The target is the putative delta subunit of 2-oxoglutarate oxidoreductase from Conexivisphaera calida.

Target sequence: MENGFIDRGIGHTPEVVASPPKEYEIVVIGDRCKECSLCINVCPKDVLARGQRMNKKGYRATVPVKPEACVGCRVCEWACPDFALFVRPSEKAIGRVEWSDGEEVISH

Starting nanobody, numbered sequentially along the chain: QVQLQESGGGLVQAGGSLRLSCAASGSISGVRSVGWYRQAPGKQREFVAISARGLIVYAGSVKGRFTISRDNAKNTVYLQMNSLEPEDTAVYYCNVFKGHRDYWGQGTQVTVSA

Predicted structure:
């Protein structure tokens, strides 16, 4: 899995035109989360918080509360011992929590 | 209200080194994170290195070659860039995240020739 930050391109000419920041989707698989808070504590941009909904295991799963602040560093993904978070490039900043009952909770 | 000014960019041959500096107008002690980002021509801005209390993370393409550091007494953030490759050519931006806000510098150009 690439971390999604660098494609090797050919950059022979500096460009002065500013482009908008890259956006990311953060996906949380709600029933995998065990409420350890590692992802919340490591996020350098305070994107994540403890949610209010309990999963099937009785834990309050992490929720992306400020997906627009995400910079795609993937520290949260790598820190999660339960493989409950994933970060991927996206056209719009999106927080998504998926639940075993098929419900998805979307934040922007 | 943090103002940031990058310096240390320039033209360097592949395999060379540069050290970028970012002077902050206010204290960077206790901020949530400091970091370096870059934007190559025709590409979106991307993360290079972030330092957040007790944690340092690098983009995979620069790990082992770049080192972020800071001097809180001088309110300065550094990026040591070694073994530079042409693909590192970009405008490099300093960032401070404080009070749930991003503060950005104006950028410094780094150009790596073959």
């Amino acid at each position: 899995m690439e971390n999604g930050f660098i494609d090797r391109g050919i950059g022979h000419t500096p460009e002065v035109v500013a482009s908008p920041p890259k956006e990311y989707e953060i996906v949380v698989i709600g029933d995998r989360c065990k409420e350890c808070s590692l992802c919340i504590n490591v996020c350098p941009k305070d994107v994540l918080a403890r949610g209010q909904r309990m999963n099937k295991k009785g834990y309050r799963a992490t929720v992306p509360v400020k997906p627009e602040a995400c910079v795609g560093c993937r520290v949260c993904e790598w820190a999660c011992p339960d493989f409950a978070l994933f970060v991927r490039p996206s056209e719009k900043a999106i927080g998504r929590v998926e639940w075993s009952d098929g419900e998805e909770v979307i934040s922007h | 209200q943090v103002q940031l000014q990058e310096s240390g960019g320039g033209l360097v041959q592949a395999g060379g080194s540069l050290r970028l500096s970012c002077a902050a107008s206010g204290s960077i002690s206790g901020v949530r994170s400091v970091g370096w980002y870059r934007q190559a021509p025709g590409k979106q801005r991307e993360f290079v290195a972030i330092s957040a209390r007790g944690l340092i993370v690098y983009a995979g393409s620069v790990k082992g070659r770049f080192t972020i550091s800071r001097d809180n007494a001088k309110n300065t953030v550094y990026l040591q860039m070694n073994s530079l490759e042409p693909e590192d050519t970009a405008v490099y931006y300093c960032n401070v995240f404080k009070g749930h806000r991003d503060y950005w510098g104006q950028g410094t150009q780094v150009t790596v020739s073959a």

All structures and binding effects described here come from computation rather than experiment.

## Variant 1: R32Y and S33A

With R32Y and S33A, the binder is predicted to hold the target far less tightly than the starting design, which remains the reference. In CDR1, R32 forms a salt bridge with target D46 and hydrogen bonds to the backbone of target N41 and C43. S33 rests on target P44 and bonds to its backbone. Tyrosine lacks the charge and alanine the hydroxyl behind these contacts, a plausible cause, although the variant cannot be placed reliably on the target.

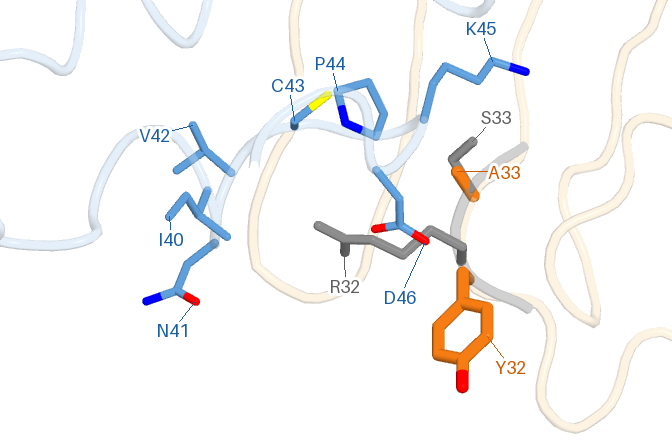
R32Y and S33A are laid onto the earlier pose near target N41, C43, P44 and D46, with old side chains gray, new ones orange and target residues blue. Each close-up shows one of several predicted models, with close polar atoms joined by dashes; the description keeps to bonds found in a majority of the models.

## Variant 2: R32N and S33P

Consider R32N with S33P. Predicted affinity falls far below that of the reference. Asparagine is shorter than arginine and cannot form a salt bridge with target D46, while proline removes the serine hydroxyl and restricts the CDR1 backbone. The binding geometry is uncertain, and either swap could be responsible.

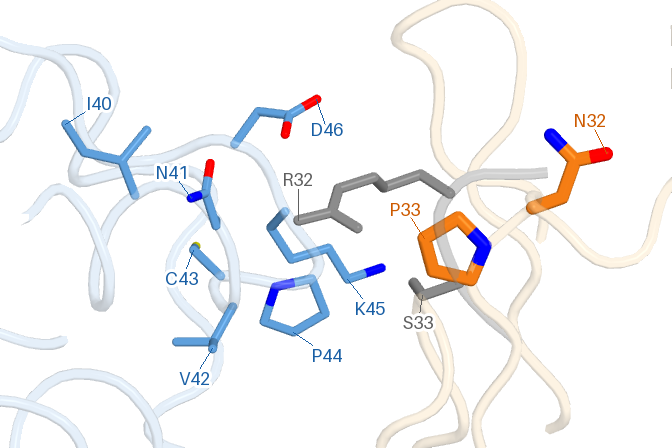
R32N and S33P are laid onto the earlier pose beside target I40 through D46.

## Variant 3: G99D

G99D leaves the computed stability of the complex about the same, and it is not kept. The pose shifts, but neither glycine nor aspartate at this CDR3 position makes a lasting contact with the target, which fits the neutral result.

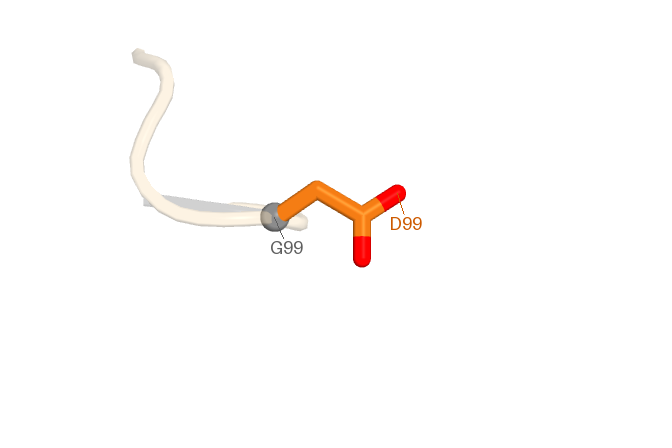
G99D is shown in the new pose, with no target residue near enough to draw.

## Variant 4: N95T and H100R

The variant with N95T and H100R comes out behind the reference in predicted affinity. In the reference CDR3, N95 hydrogen bonds to target K45, and H100 both bonds to and lies against target D46. Branched threonine and long arginine may fit these sites poorly, but there is no dependable model of their contacts.

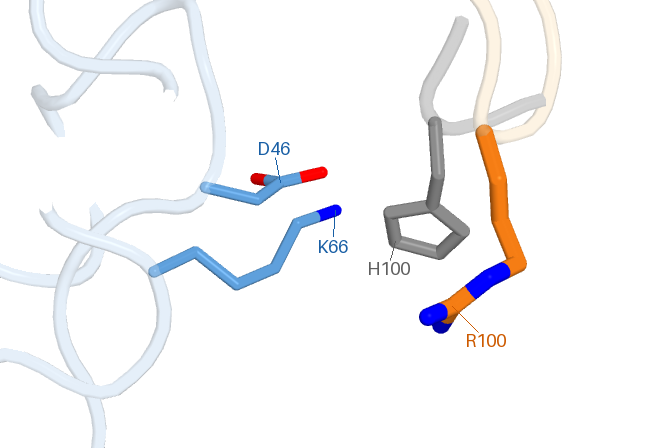
H100R is laid onto the earlier pose near target D46 and K66.

## Variant 5: R32H and F97N

With R32H and F97N, the binder is expected to bind less tightly than the reference. Histidine, shorter and mostly neutral, is unlikely to preserve the salt bridge from R32 to target D46. In CDR3, asparagine offers much less surface than the F97 ring, which covers target P44, K45 and D46. Both explanations are inferences, since the new pose is unresolved.

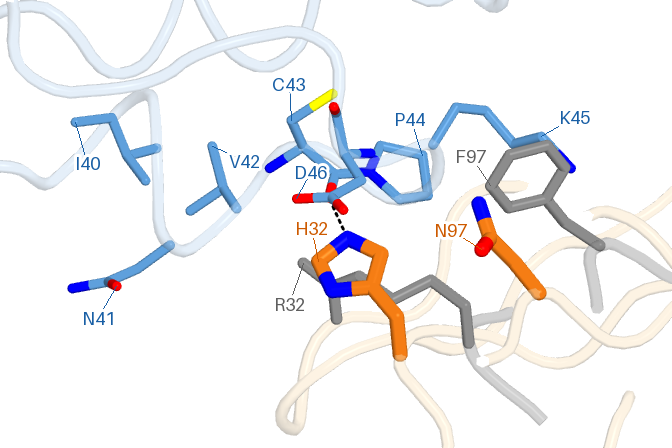
R32H and F97N are shown with target I40 through D46.

## Variant 6: A59T and F97R

Take A59T together with F97R. Relative to the reference, computed affinity is lowered. A59 in CDR2 only grazes target N3, so losing the F97 ring seems the likelier cause, especially as arginine could bring positive charge close to target K45. No reliable pose is available to support this reading.

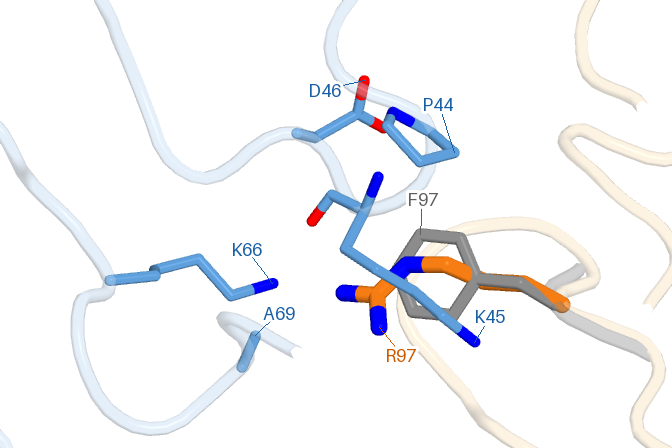
F97R is laid onto the earlier pose near target P44, K45, D46 and K66.

## Variant 7: F97Y

F97Y stabilizes the modelled complex, and this variant becomes the reference. Tyrosine keeps the ring against target K45 and D46 while adding hydrogen bonds to target D46, K66 and the K45 backbone. The pose shifts, the ring leaves target P44, and binder H100 no longer lies against target D46. The added hydroxyl apparently suits this charged patch well enough to outweigh those losses.

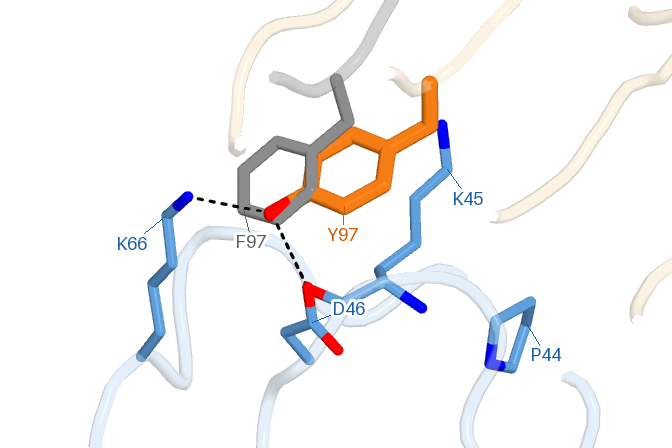
F97Y is shown with target P44, K45, D46 and K66.

## Variant 8: A52S and Y97M

The variant carrying A52S and Y97M comes out ahead in predicted affinity, and both swaps pass into the reference. S52 in CDR2 sits against target P44, as alanine did. M97 gives up the tyrosine hydrogen bonds but stays in contact with target K45 and D46. These local contacts do not explain the gain. The binder adopts a different pose, which flexible methionine may help accommodate, but neither swap can be credited alone.

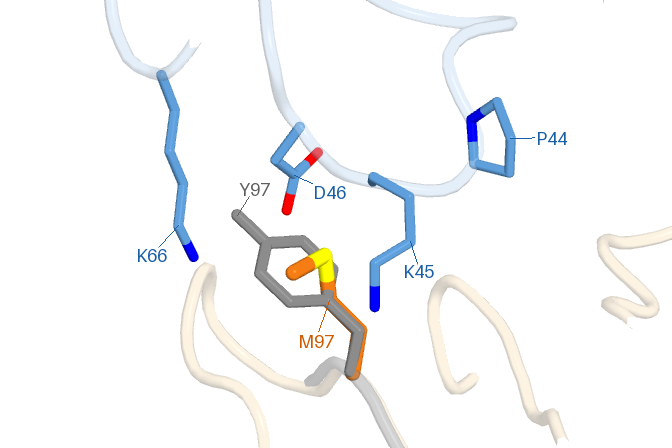
Y97M is shown in the new pose beside target P44, K45, D46 and K66.

## Variant 9: K98R and G99D

With K98R and G99D, the binder is predicted to bind more tightly, and it becomes the reference. Neither CDR3 position had a steady contact before. Now R98 brushes target D46, and the backbones of D99 and H100 hydrogen bond to that residue. Binder M97 reaches target K66 and binder G60 gains a backbone bond with target A18, while binder S33 loses its packing against target P44.

Because the new hydrogen bonds use the binder's backbone, the benefit may lie in loop shape. G99D alone was neutral in the starting design, so the gain may depend on R98 or on the swaps adopted since.

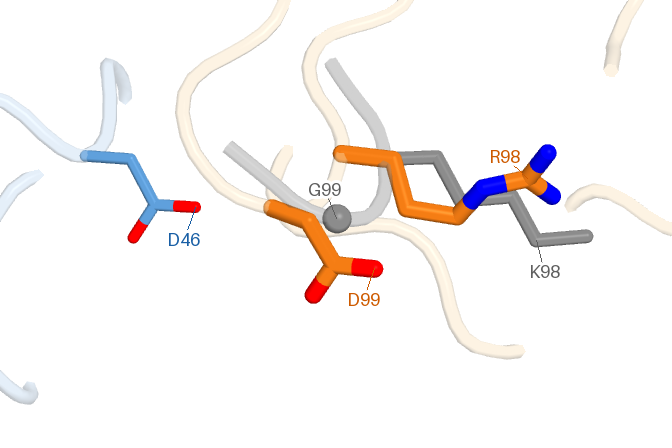
K98R and G99D are shown in the new pose near target D46.

## Variant 10: V57A and N95E

Consider V57A with N95E. Predicted affinity is essentially unmoved, and the reference stays. E95 turns a hydrogen bond with target K45 into a salt bridge, while A57 in CDR2 keeps contact with target C73 and adds target W78. As the pose shifts, binder R32 trades its bond to the target N41 backbone for one to C43 and loses packing against target P44 and D46. Gains and losses may simply cancel.

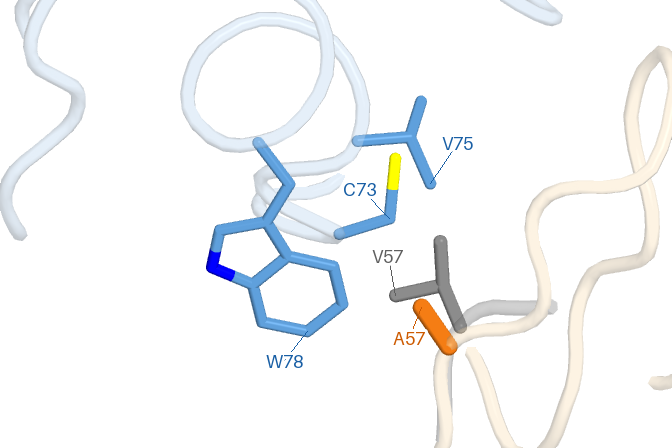
V57A is shown in the new pose with target C73, V75 and W78.

## Variant 11: R32N and M97Y

Together, R32N and M97Y strongly destabilize the modelled complex. N32 makes no steady contact, forfeiting the salt bridge to target D46 and the bond to the target N41 backbone. In a shifted pose, Y97 covers target P44, K45 and D46 and hydrogen bonds to D46. Since tyrosine served well here earlier, the missing arginine is the more probable cause.

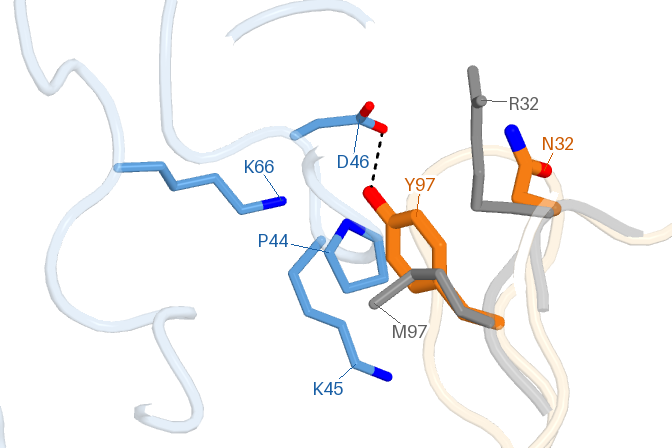
R32N and M97Y are shown in the new pose near target P44, K45, D46 and K66.

## Variant 12: Y58A and D99H

Set against the reference, the variant with Y58A and D99H falls behind in computed affinity. Y58 in CDR2 lies against target E15 and pairs its backbone with V16 and A18 of that target strand. A58 keeps none of these contacts, and the bond from binder G60 to target A18 also disappears. H99 retains the backbone bond to target D46. Alanine has the same backbone groups as tyrosine, so the ring may be what holds this segment in position to pair.

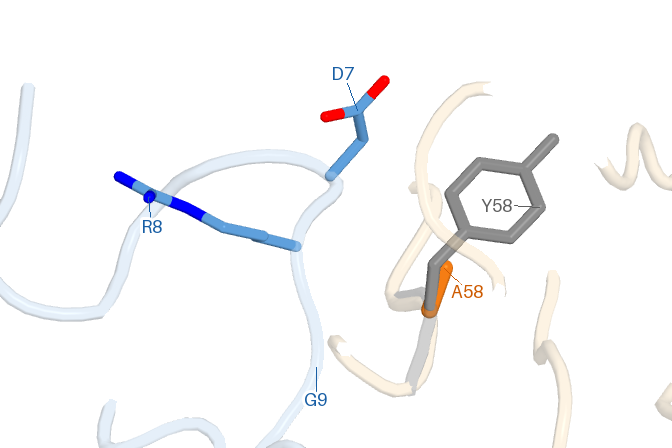
Y58A is shown in the new pose with target D7, R8 and G9.

## Variant 13: R32N and G54R

With R32N and G54R, weaker binding than the reference is predicted. N32 only skims target D46, where arginine formed a salt bridge. In CDR2, G54 had slight contact with target T13 and P14, whereas R54 leans on target N41 and bonds to its backbone. The new arginine may take over part of the role of R32, but it does not restore the charge pair.

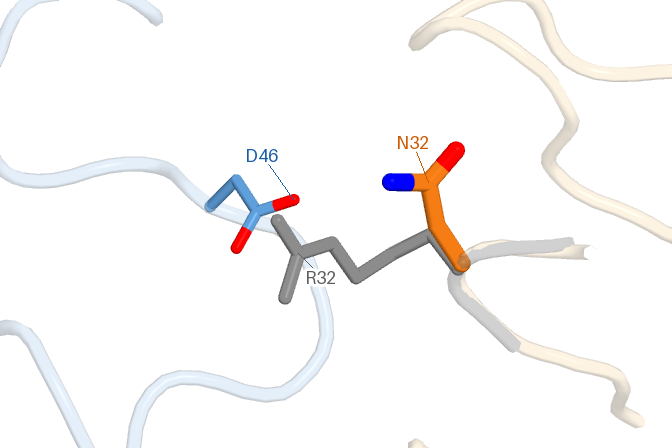
R32N is shown in the new pose beside target D46.

## Variant 14: H100D

Take H100D alone. Predicted affinity drops sharply relative to the reference. H100 nestles against target D46 and V65 and takes part in hydrogen bonds with target D46 and K66. Aspartate removes the ring and would put a negative charge beside target D46. Repulsion and lost packing are reasonable explanations, though the variant yields no trustworthy pose.

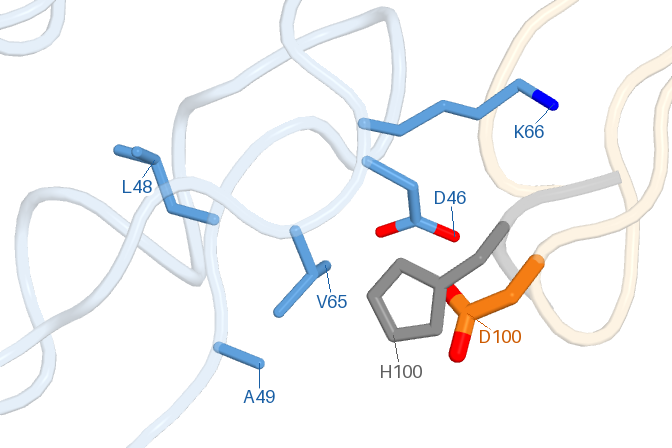
H100D is laid onto the earlier pose near target D46, V65 and K66.

## Variant 15: A59L and M97E

A59L with M97E greatly destabilizes the computed complex. L59 loses the faint contact that alanine had with target V17 and A18. E97 replaces methionine's packing with salt bridges to target K45 and K66, but sits close to the like charge of target D46. Binder Y37 also loses its hydrogen bond to target K45. Repulsion and the cost of removing water from a carboxylate may outweigh the new bridges.

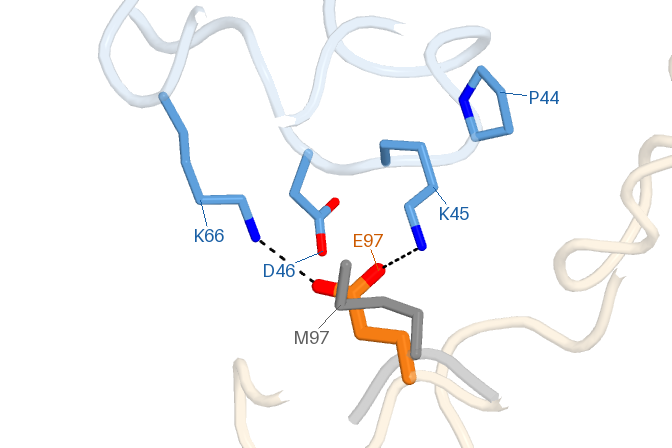
M97E is shown in the new pose among target P44, K45, D46 and K66.

## Variant 16: I56T and V57Y

The variant with I56T and V57Y comes out far behind the reference in predicted affinity. I56 in CDR2 rests against target T13 and E15 and forms backbone bonds with target P14 and V16, none of which T56 maintains. Y57 extends valine's contact with target C73 to target P44 and V75, but the pose shifts and binder F47 and L55 lose their packing against target A18 and V16, respectively. The extra aromatic contact apparently cannot make up for disengaging the strand.

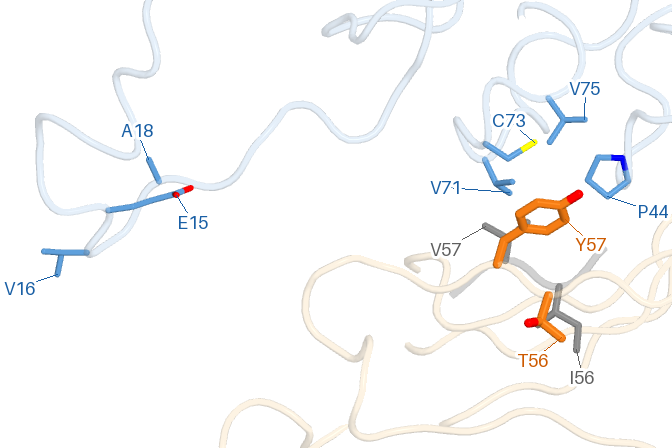
I56T and V57Y are shown with target E15, V16, P44, C73 and V75.

## Overall ranking

Variant 9 ranks highest. It differs from the start by A52S, F97M, K98R and G99D and is predicted to bind far better, with moderate confidence in the modelled interface.

Final sequence: QVQLQESGGGLVQAGGSLRLSCAASGSISGVRSVGWYRQAPGKQREFVAISSRGLIVYAGSVKGRFTISRDNAKNTVYLQMNSLEPEDTAVYYCNVMRDHRDYWGQGTQVTVSA

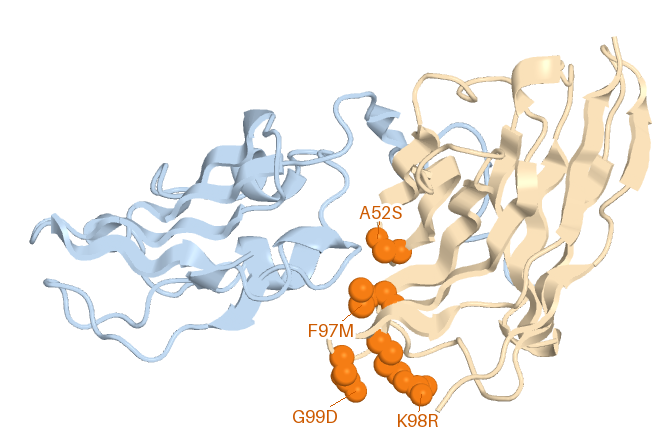
The whole final complex is shown with the target pale blue, the binder pale orange and the side chains that differ from the start as orange spheres.

## What the predictions favor

The predictions favor a binder that engages both the charged target patch of K45, D46 and K66 and the target strand from E15 to A18.

At the patch, they favor long, positive R32 and the H100 ring facing target D46, with binder Y37, N95 and D102 supplying polar partners for target K45. Every variant lacking R32 ranks lower, although each also carries a second swap. Binder position 97 does best with a large, uncharged side chain: tyrosine improves on phenylalanine, and methionine paired with S52 ranks higher still.

Along the strand, binder I56, Y58 and G60 provide backbone hydrogen bonds, apparently supported by the bulky side chains at 56 and 58. Binder F47, I50, L55 and V57 add hydrophobic cover over target V71, C73 and V75.

The predictions argue against replacing R32, placing a charged or small polar residue at binder position 97 or an acid at 100, and disturbing the CDR2 strand pairing. An added salt bridge does not ensure higher predicted affinity when existing contacts are lost along with it.